The target is a MIF4G domain-containing protein from flowering plants (Mesangiospermae). Its binding site is a largely helical surface, including a connecting loop, that mixes hydrophobic and polar side chains. The binder is a 117-residue nanobody.

Target sequence: MTAPEQEAERRDKERMVKLRTLGNIRLIGELLKQKMVPEKIVHHIVQVLLGPDDKACPAEENVEAICQFFNTIGKQLDESPKSRRINDAYFNRLKELTSNPQLAPRLRFMVQDVLDLRTSNWVPRREEVICLLLNILL

Starting nanobody: QWQLVESGGGLVQAGGSLRLSCTASGFTVSGAYVGWYRQTAGNEREWVAFIYGDIPPEYADSVKGRFTISRDNAKNTVYLQMNSLKPEDTAVYYCAAFTIGRYSASWGQGTPVTVSS

Structure prediction before any mutation:
Amino acid sequence: MTAPEQEAERRDKERMVKLRTLGNIRLIGELLKQKMVPEKIVHHIVQVLLGPDDKACPAEENVEAICQFFNTIGKQLDESPKSRRINDAYFNRLKELTSNPQLAPRLRFMVQDVLDLRTSNWVPRREEVICLLLNILL
Amino acid sequence: QWQLVESGGGLVQAGGSLRLSCTASGFTVSGAYVGWYRQTAGNEREWVAFIYGDIPPEYADSVKGRFTISRDNAKNTVYLQMNSLKPEDTAVYYCAAFTIGRYSASWGQGTPVTVSS
């Protein structure tokens, strides 16, 4: 196996681990919806992904995982008064990430999409259009 | 392969105590989120307790003050000490574990607990 082939295989393995992690974070979020995971554990997972230093840029795979996690559980966190206050702090940090040059533009856009989702009260843009069409037709 | 085996269930009188064990193979419990769950006939599985690392364990309101979750890293085992048992604690008890990158659970047989009045 040549050096370029070894590097390509290493990147493929890293991609597979990343995809497995993103799928697992979504599953954990679904467990919260089913009350199979307590909110405190969900907050601990978010804090691990963001890292202990709120001034450092999180790893790119952690940013992707955070975005997927909030797409899954952000609404539930906002419905709990205690968790909503904590969620406000997360989103203040996410807002700072949207202008952080250490983060690739694609990831800055993903974070912005999550901020926009919260602003729309967790109604995805596609579902808003579908709901409008159904109201017209019905 | 991640595996979890529950044990320690049985029949006990109300007010009594039992200790359940959840032994892991294929991963270390010290690096995982580990929870206990229970299910009664005809009902959905409910969360009972969680342990991870050095943060304080979490408990469902129905068991707070009566149940204690703990971990023995040398035996790769998580325990649920159940005290002051009530008939409504009667259920099949399951454990589950996950990390951020992987999930493993035992939803098979579990360990049955019966609390007689």

Numbering is sequential along each chain and follows no antibody scheme. The site includes the target's helical residues from Arg20 to Ile28, the loop from Lys35 to Pro38, and helical residues from Lys40 to Leu49.

Each step makes one or more substitutions in the template, the best design so far. All structures and binding changes described here are computational predictions, not experimental observations.

## Step 1: Y33N

In this model, Y33N in CDR1 leaves the nanobody far worse at binding. Tyr33 lies against the target's Ile41 and Ile45 and hydrogen-bonds to its His44. The variant has no reliable predicted pose, probably because asparagine is too short and polar to replace the ring.

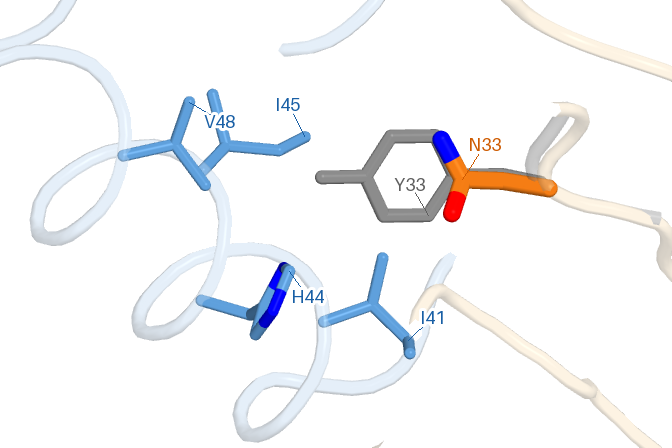
Y33N laid onto the template's pose near target Ile41, His44 and Ile45, with the old side chain gray, the new one orange and target residues blue. Throughout, dashed lines are the polar contacts of just the one model drawn; the text follows the consensus of the predictions, so the two can differ.

## Step 2: Y103F

Y103F in CDR3 neither helps nor hurts predicted binding and is not kept. Phenylalanine preserves the backbone hydrogen bond to target Asn24 and the contact with Leu27, but loses Leu31. The hydroxyl and the Leu31 contact appear dispensable here.

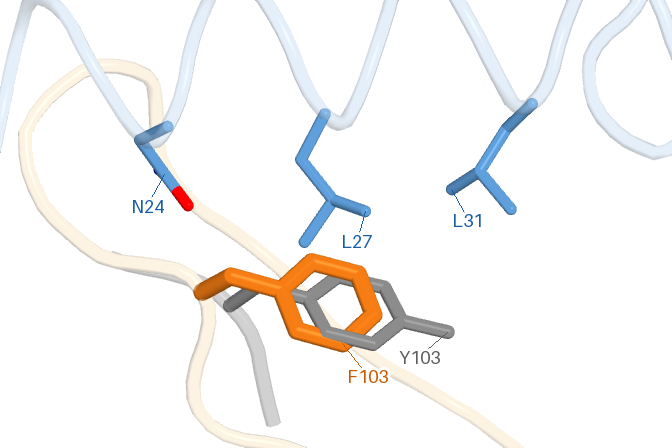
Y103F beside target Asn24, Leu27 and Leu31.

## Step 3: G101R

Against the template, G101R in CDR3 gives stronger predicted binding and is carried forward. Both glycine and arginine only graze the target's Arg20, Thr21 and Asn24, so these contacts do not explain the gain.

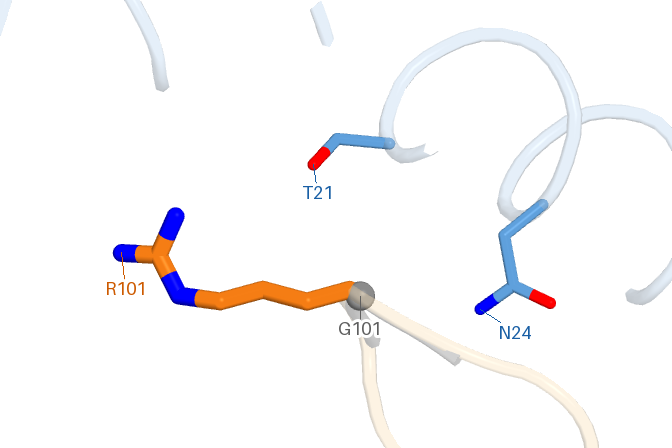
G101R near target Thr21 and Asn24.

## Step 4: E58D

Calculations indicate that E58D in CDR2 is neutral toward complex formation, and the template stays. The shorter aspartate still touches target Lys40 but loses the salt bridge to it. Binder Pro56 gains a backbone hydrogen bond to that lysine, which may compensate, while binder Tyr103 parts from target Leu31.

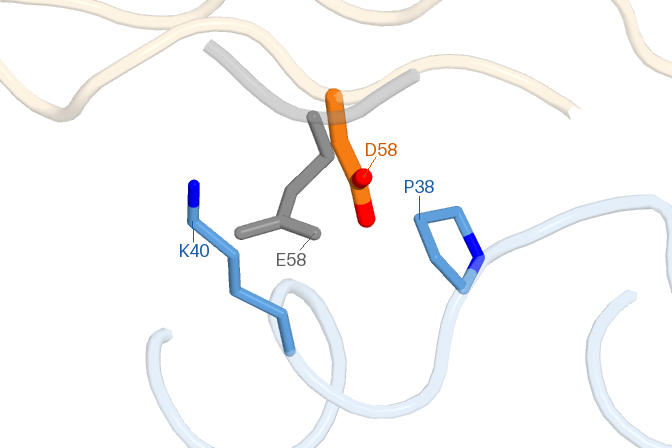
E58D beside target Pro38 and Lys40.

## Step 5: E58D and S104G

The variant combining E58D with S104G in CDR3 shows improved predicted binding and becomes the template. Asp58 rests against target Pro38 and Lys40, and the salt bridge again gives way to binder Pro56's backbone bond. Ser104 has no stable contact, whereas Gly104 hydrogen-bonds through its backbone to target Asn24. Binder Tyr103 exchanges its own Asn24 bond and its Leu31 contact for packing against target Gly23 and Asn24.

Because E58D alone is neutral, the gain probably depends on S104G, by itself or together with Asp58.

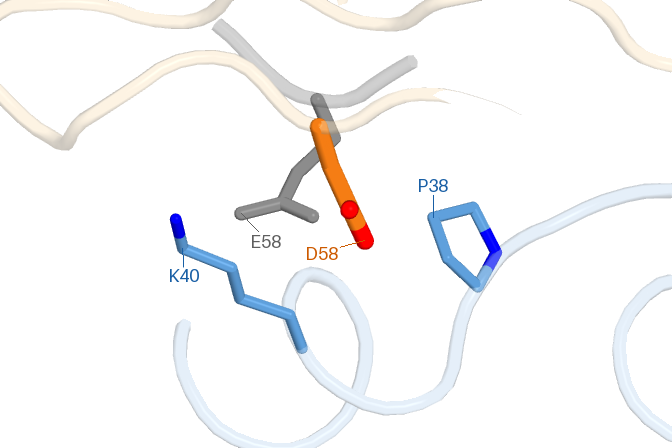
E58D in the double variant, with target Pro38 and Lys40.

## Step 6: T99V

In the model, T99V in CDR3 makes the nanobody a much poorer binder. Thr99 forms a backbone hydrogen bond to target Asn24; Val99 holds no lasting contact, and the nanobody sits differently. The two side chains are similar in size, so the threonine hydroxyl may help to shape the loop.

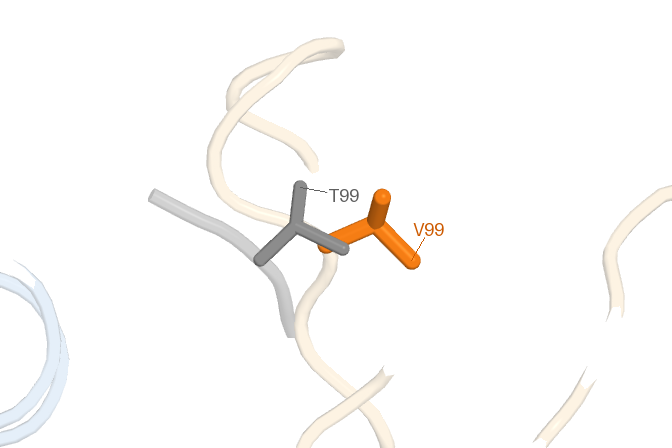
T99V, with the template laid onto the new pose and no target residue close enough to draw.

## Step 7: G104Y

G104Y has no clear effect on computed binding, so Gly104 stays. The backbone bond from position 104 to target Asn24 disappears, as does binder Tyr103's packing against Gly23 and Asn24. Possibly offsetting this, binder Ile100 gains target Ile25 and Leu49, and framework Arg45 meets target Met36. Neither glycine nor its bond seems essential, so the earlier gain may owe more to removing serine.

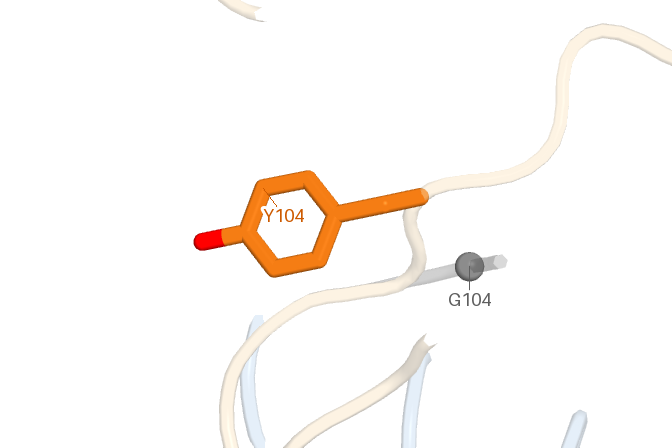
G104Y, with the template laid onto the new pose and no target residue within drawing range.

## Step 8: I55G

Relative to the template, the I55G variant is predicted to bind more strongly, and the substitution is kept. Ile55 in CDR2 touches target His44, while glycine makes no steady contact. Binder Trp47 gains target Val37 and binder Tyr52 gains Ile41, although Pro56 loses its bond to target Lys40 and Trp107 leaves target Met36. Removing the branched side chain may let neighbouring aromatic rings settle closer to the hydrophobic surface.

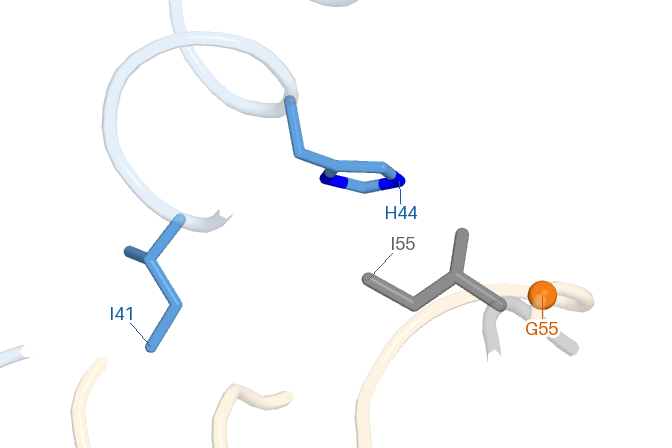
I55G near target Ile41 and His44.

## Step 9: I100L

By calculation, I100L in CDR3 strongly disfavors complex formation. Leucine keeps the backbone bond to target Asn24 and the contact with Ile45, but trades Val48 for Leu49. Binder Trp47, Asp58 and Phe98 lose target Val37, Pro38 and Ile41 respectively, though binder Arg45 gains Met36. The isomers differ only in branching, which suggests that shape here affects the seating of the wider interface.

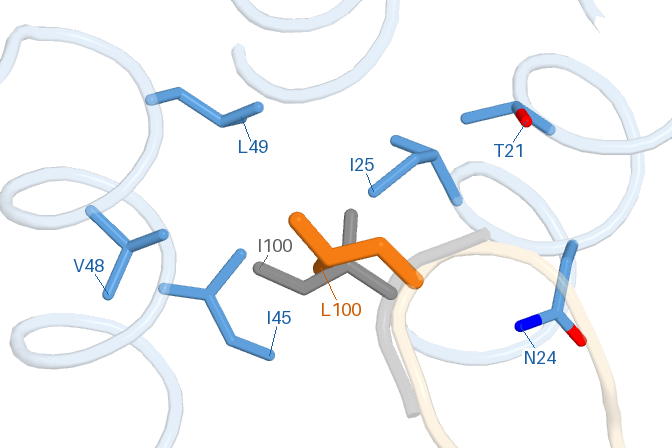
I100L among target Asn24, Ile45, Val48 and Leu49.

## Step 10: Y52Q

The Y52Q variant shows greatly reduced predicted binding. Glutamine at this CDR2 position touches target Ile41 and His44, as tyrosine does, but a flexible amide probably covers them less well than a broad ring. Elsewhere, binder Trp47 loses target Val37, and binder Tyr103 swaps its packing against Gly23 and Asn24 for a backbone bond to Asn24.

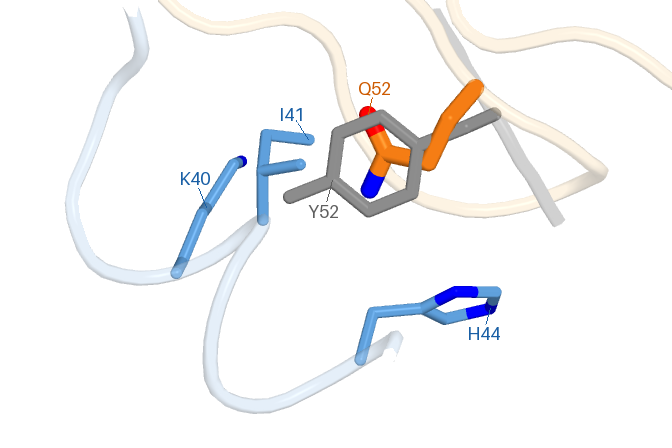
Y52Q beside target Lys40, Ile41 and His44.

## Step 11: Y52H

As modelled, Y52H leaves the nanobody far worse at binding. Histidine also reaches target Ile41 and His44, but binder Trp47 loses target Met36 and Val37, while binder Trp107 regains Met36. A ring alone seems insufficient, and both replacements point to a need for tyrosine's larger, more hydrophobic face.

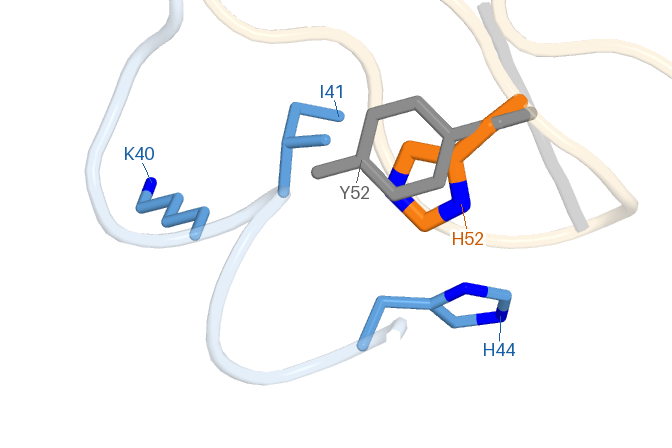
Y52H beside target Lys40, Ile41 and His44.

## Step 12: I100L and R101G

Together, I100L and R101G severely hurt predicted binding. Leu100 loses target Val48 and moves its backbone bond from Asn24 to Thr21. In the current template, Arg101 hydrogen-bonds to target Asn62; glycine loses that link and bonds to Asn24 through its backbone. I100L is already very damaging alone, so the share due to R101G is unclear.

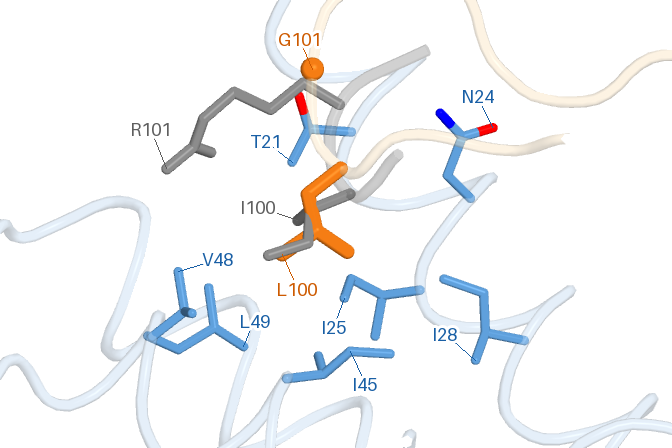
I100L and R101G with target Thr21, Asn24, Ile45 and Val48.

## Step 13: F98I

Compared with the template, F98I in CDR3 gives far weaker predicted binding. Phe98 spans target Ile28, Val37 and Ile41, bridging the helices and the loop between them. The variant cannot be placed with confidence, suggesting that isoleucine, though hydrophobic, lacks the ring's reach.

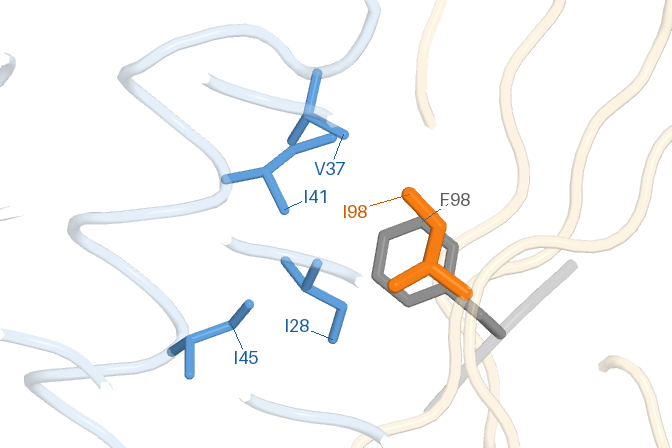
F98I among target Ile28, Val37, Ile41 and Ile45.

## Step 14: G53L

Calculations indicate that G53L in CDR2 disfavors complex formation. Gly53 only brushes target His44, and leucine only brushes Val48. Nearby CDR2 residues gain contacts with target Lys40 and His44, but binder Asp58 loses Pro38, Phe98 loses Ile41, and Arg102 loses its backbone bond to Asn24. The added bulk may shift CDR2 at the expense of the rest of the interface.

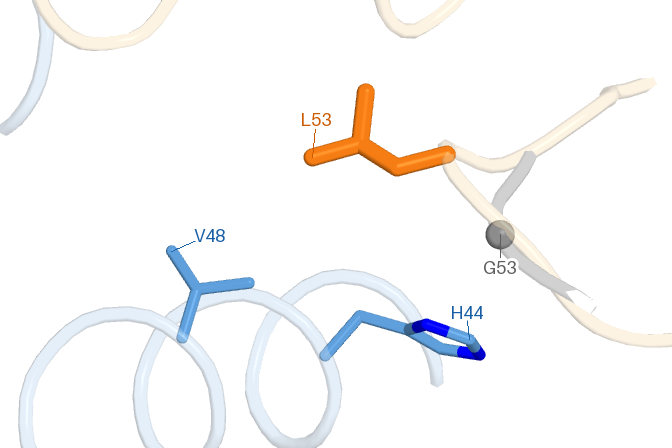
G53L near target His44 and Val48.

## Step 15: I100F and R102Q

The variant with I100F and R102Q, both in CDR3, shows reduced binding in the model. Phe100 adds target Ile25 and Leu49 to Ile45 and Val48, but its backbone bond moves from Asn24 to Thr21. Gln102 keeps arginine's backbone bond to Asn24, while binder Tyr103 loses target Gly23, Asn24 and Leu27. The larger ring may displace the loop, although neither substitution is tested alone.

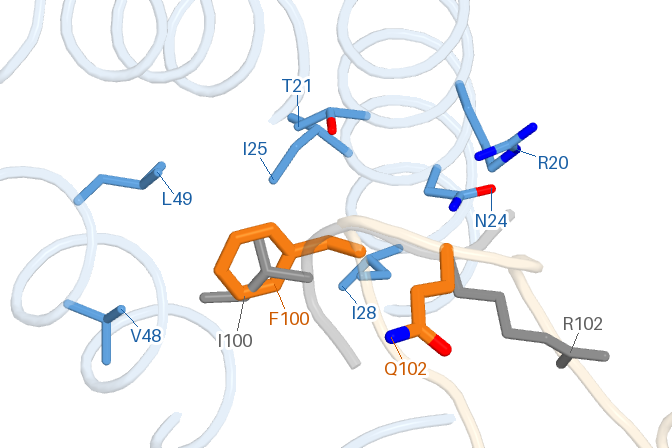
I100F and R102Q with target Thr21, Asn24, Ile25, Val48 and Leu49.

## Step 16: I100L and Y103P

In this model, I100L with Y103P leaves the nanobody much worse at binding. Leu100 retains target Asn24 and Ile45 but loses Val48. Tyr103 covers target Gly23, Asn24 and Leu27, whereas proline scarcely reaches Asn24. Losing the ring plausibly adds to the harm, but I100L alone could account for a large drop.

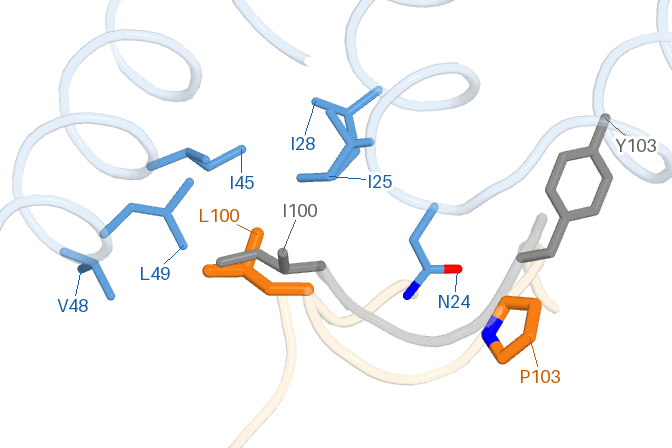
I100L and Y103P near target Asn24, Ile45 and Val48, with the template laid onto the new pose.

## Step 17: I100N

I100N sharply hurts computed binding. Ile100 sits against target Ile45 and Val48 and bonds to Asn24 through its backbone, while the variant finds no dependable pose. Burying a polar amide among those aliphatic side chains is likely to be costly.

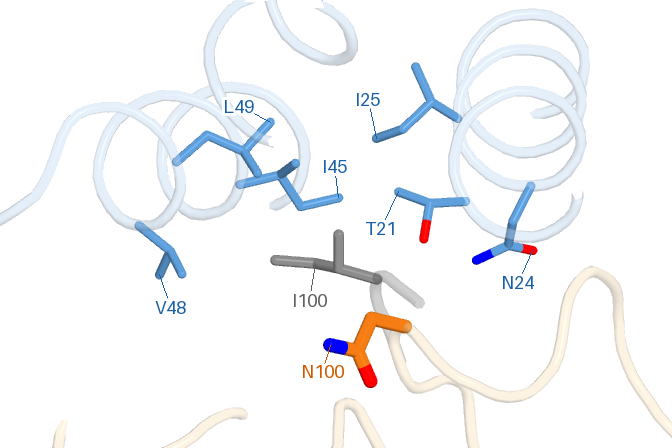
I100N laid onto the template's pose, near target Asn24, Ile45 and Val48.

## Step 18: Y33G

Against the template, predicted binding with Y33G is far weaker. Tyr33 contacts target Ile41, His44 and Ile45 and hydrogen-bonds to the histidine. Without its side chain, no convincing pose emerges. As with asparagine, this suggests that tyrosine anchors the complex, though the roles of ring and hydroxyl are not separated.

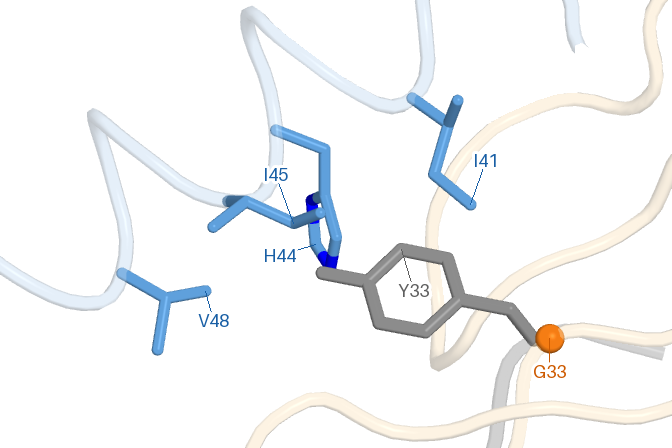
Y33G beside target Ile41, His44 and Ile45.

## The final design

The best design carries I55G, E58D, G101R and S104G. It is predicted to bind far better than the starting nanobody, and its interface is modelled with confidence.

Final sequence: QWQLVESGGGLVQAGGSLRLSCTASGFTVSGAYVGWYRQTAGNEREWVAFIYGDGPPDYADSVKGRFTISRDNAKNTVYLQMNSLKPEDTAVYYCAAFTIRRYGASWGQGTPVTVSS

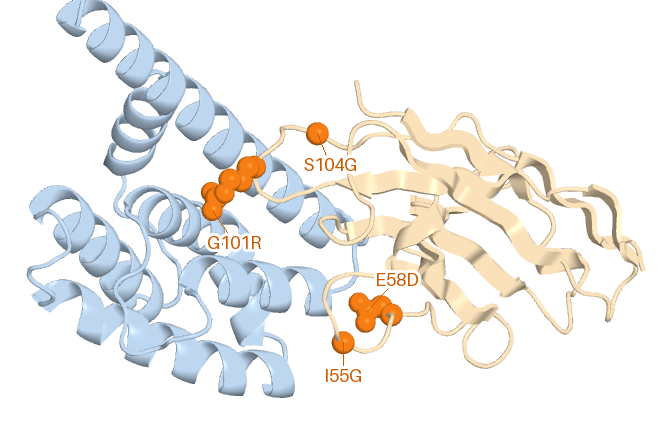
The final complex, with the target pale blue, the binder pale orange and side chains that differ from the start as orange spheres.

## What the predictions favor

The predictions favor large aromatic side chains around the target's Ile41. Binder Tyr33 and Tyr52 cover it together with His44, and Phe98 links it to Ile28 and Val37. Binder position 100 prefers isoleucine against target Ile45 and Val48, and Thr99 appears to support a CDR3 loop whose backbone hydrogen-bonds to target Asn24. Binder Tyr37, Trp47 and Phe50 cover the target loop from Met36 to Pro38, although no substitution tests them.

Around this core, the binder does better in the model with glycine at 53 and 55 and arginine at 101. It tolerates either acidic residue at 58, tyrosine or phenylalanine at 103, and glycine or tyrosine at 104.

The predictions argue against smaller or more polar replacements for the rings at 33, 52 and 98, against valine at 99, against leucine or asparagine at 100, and against leucine at 53. In this core, even a chemically conservative substitution can carry a large predicted cost.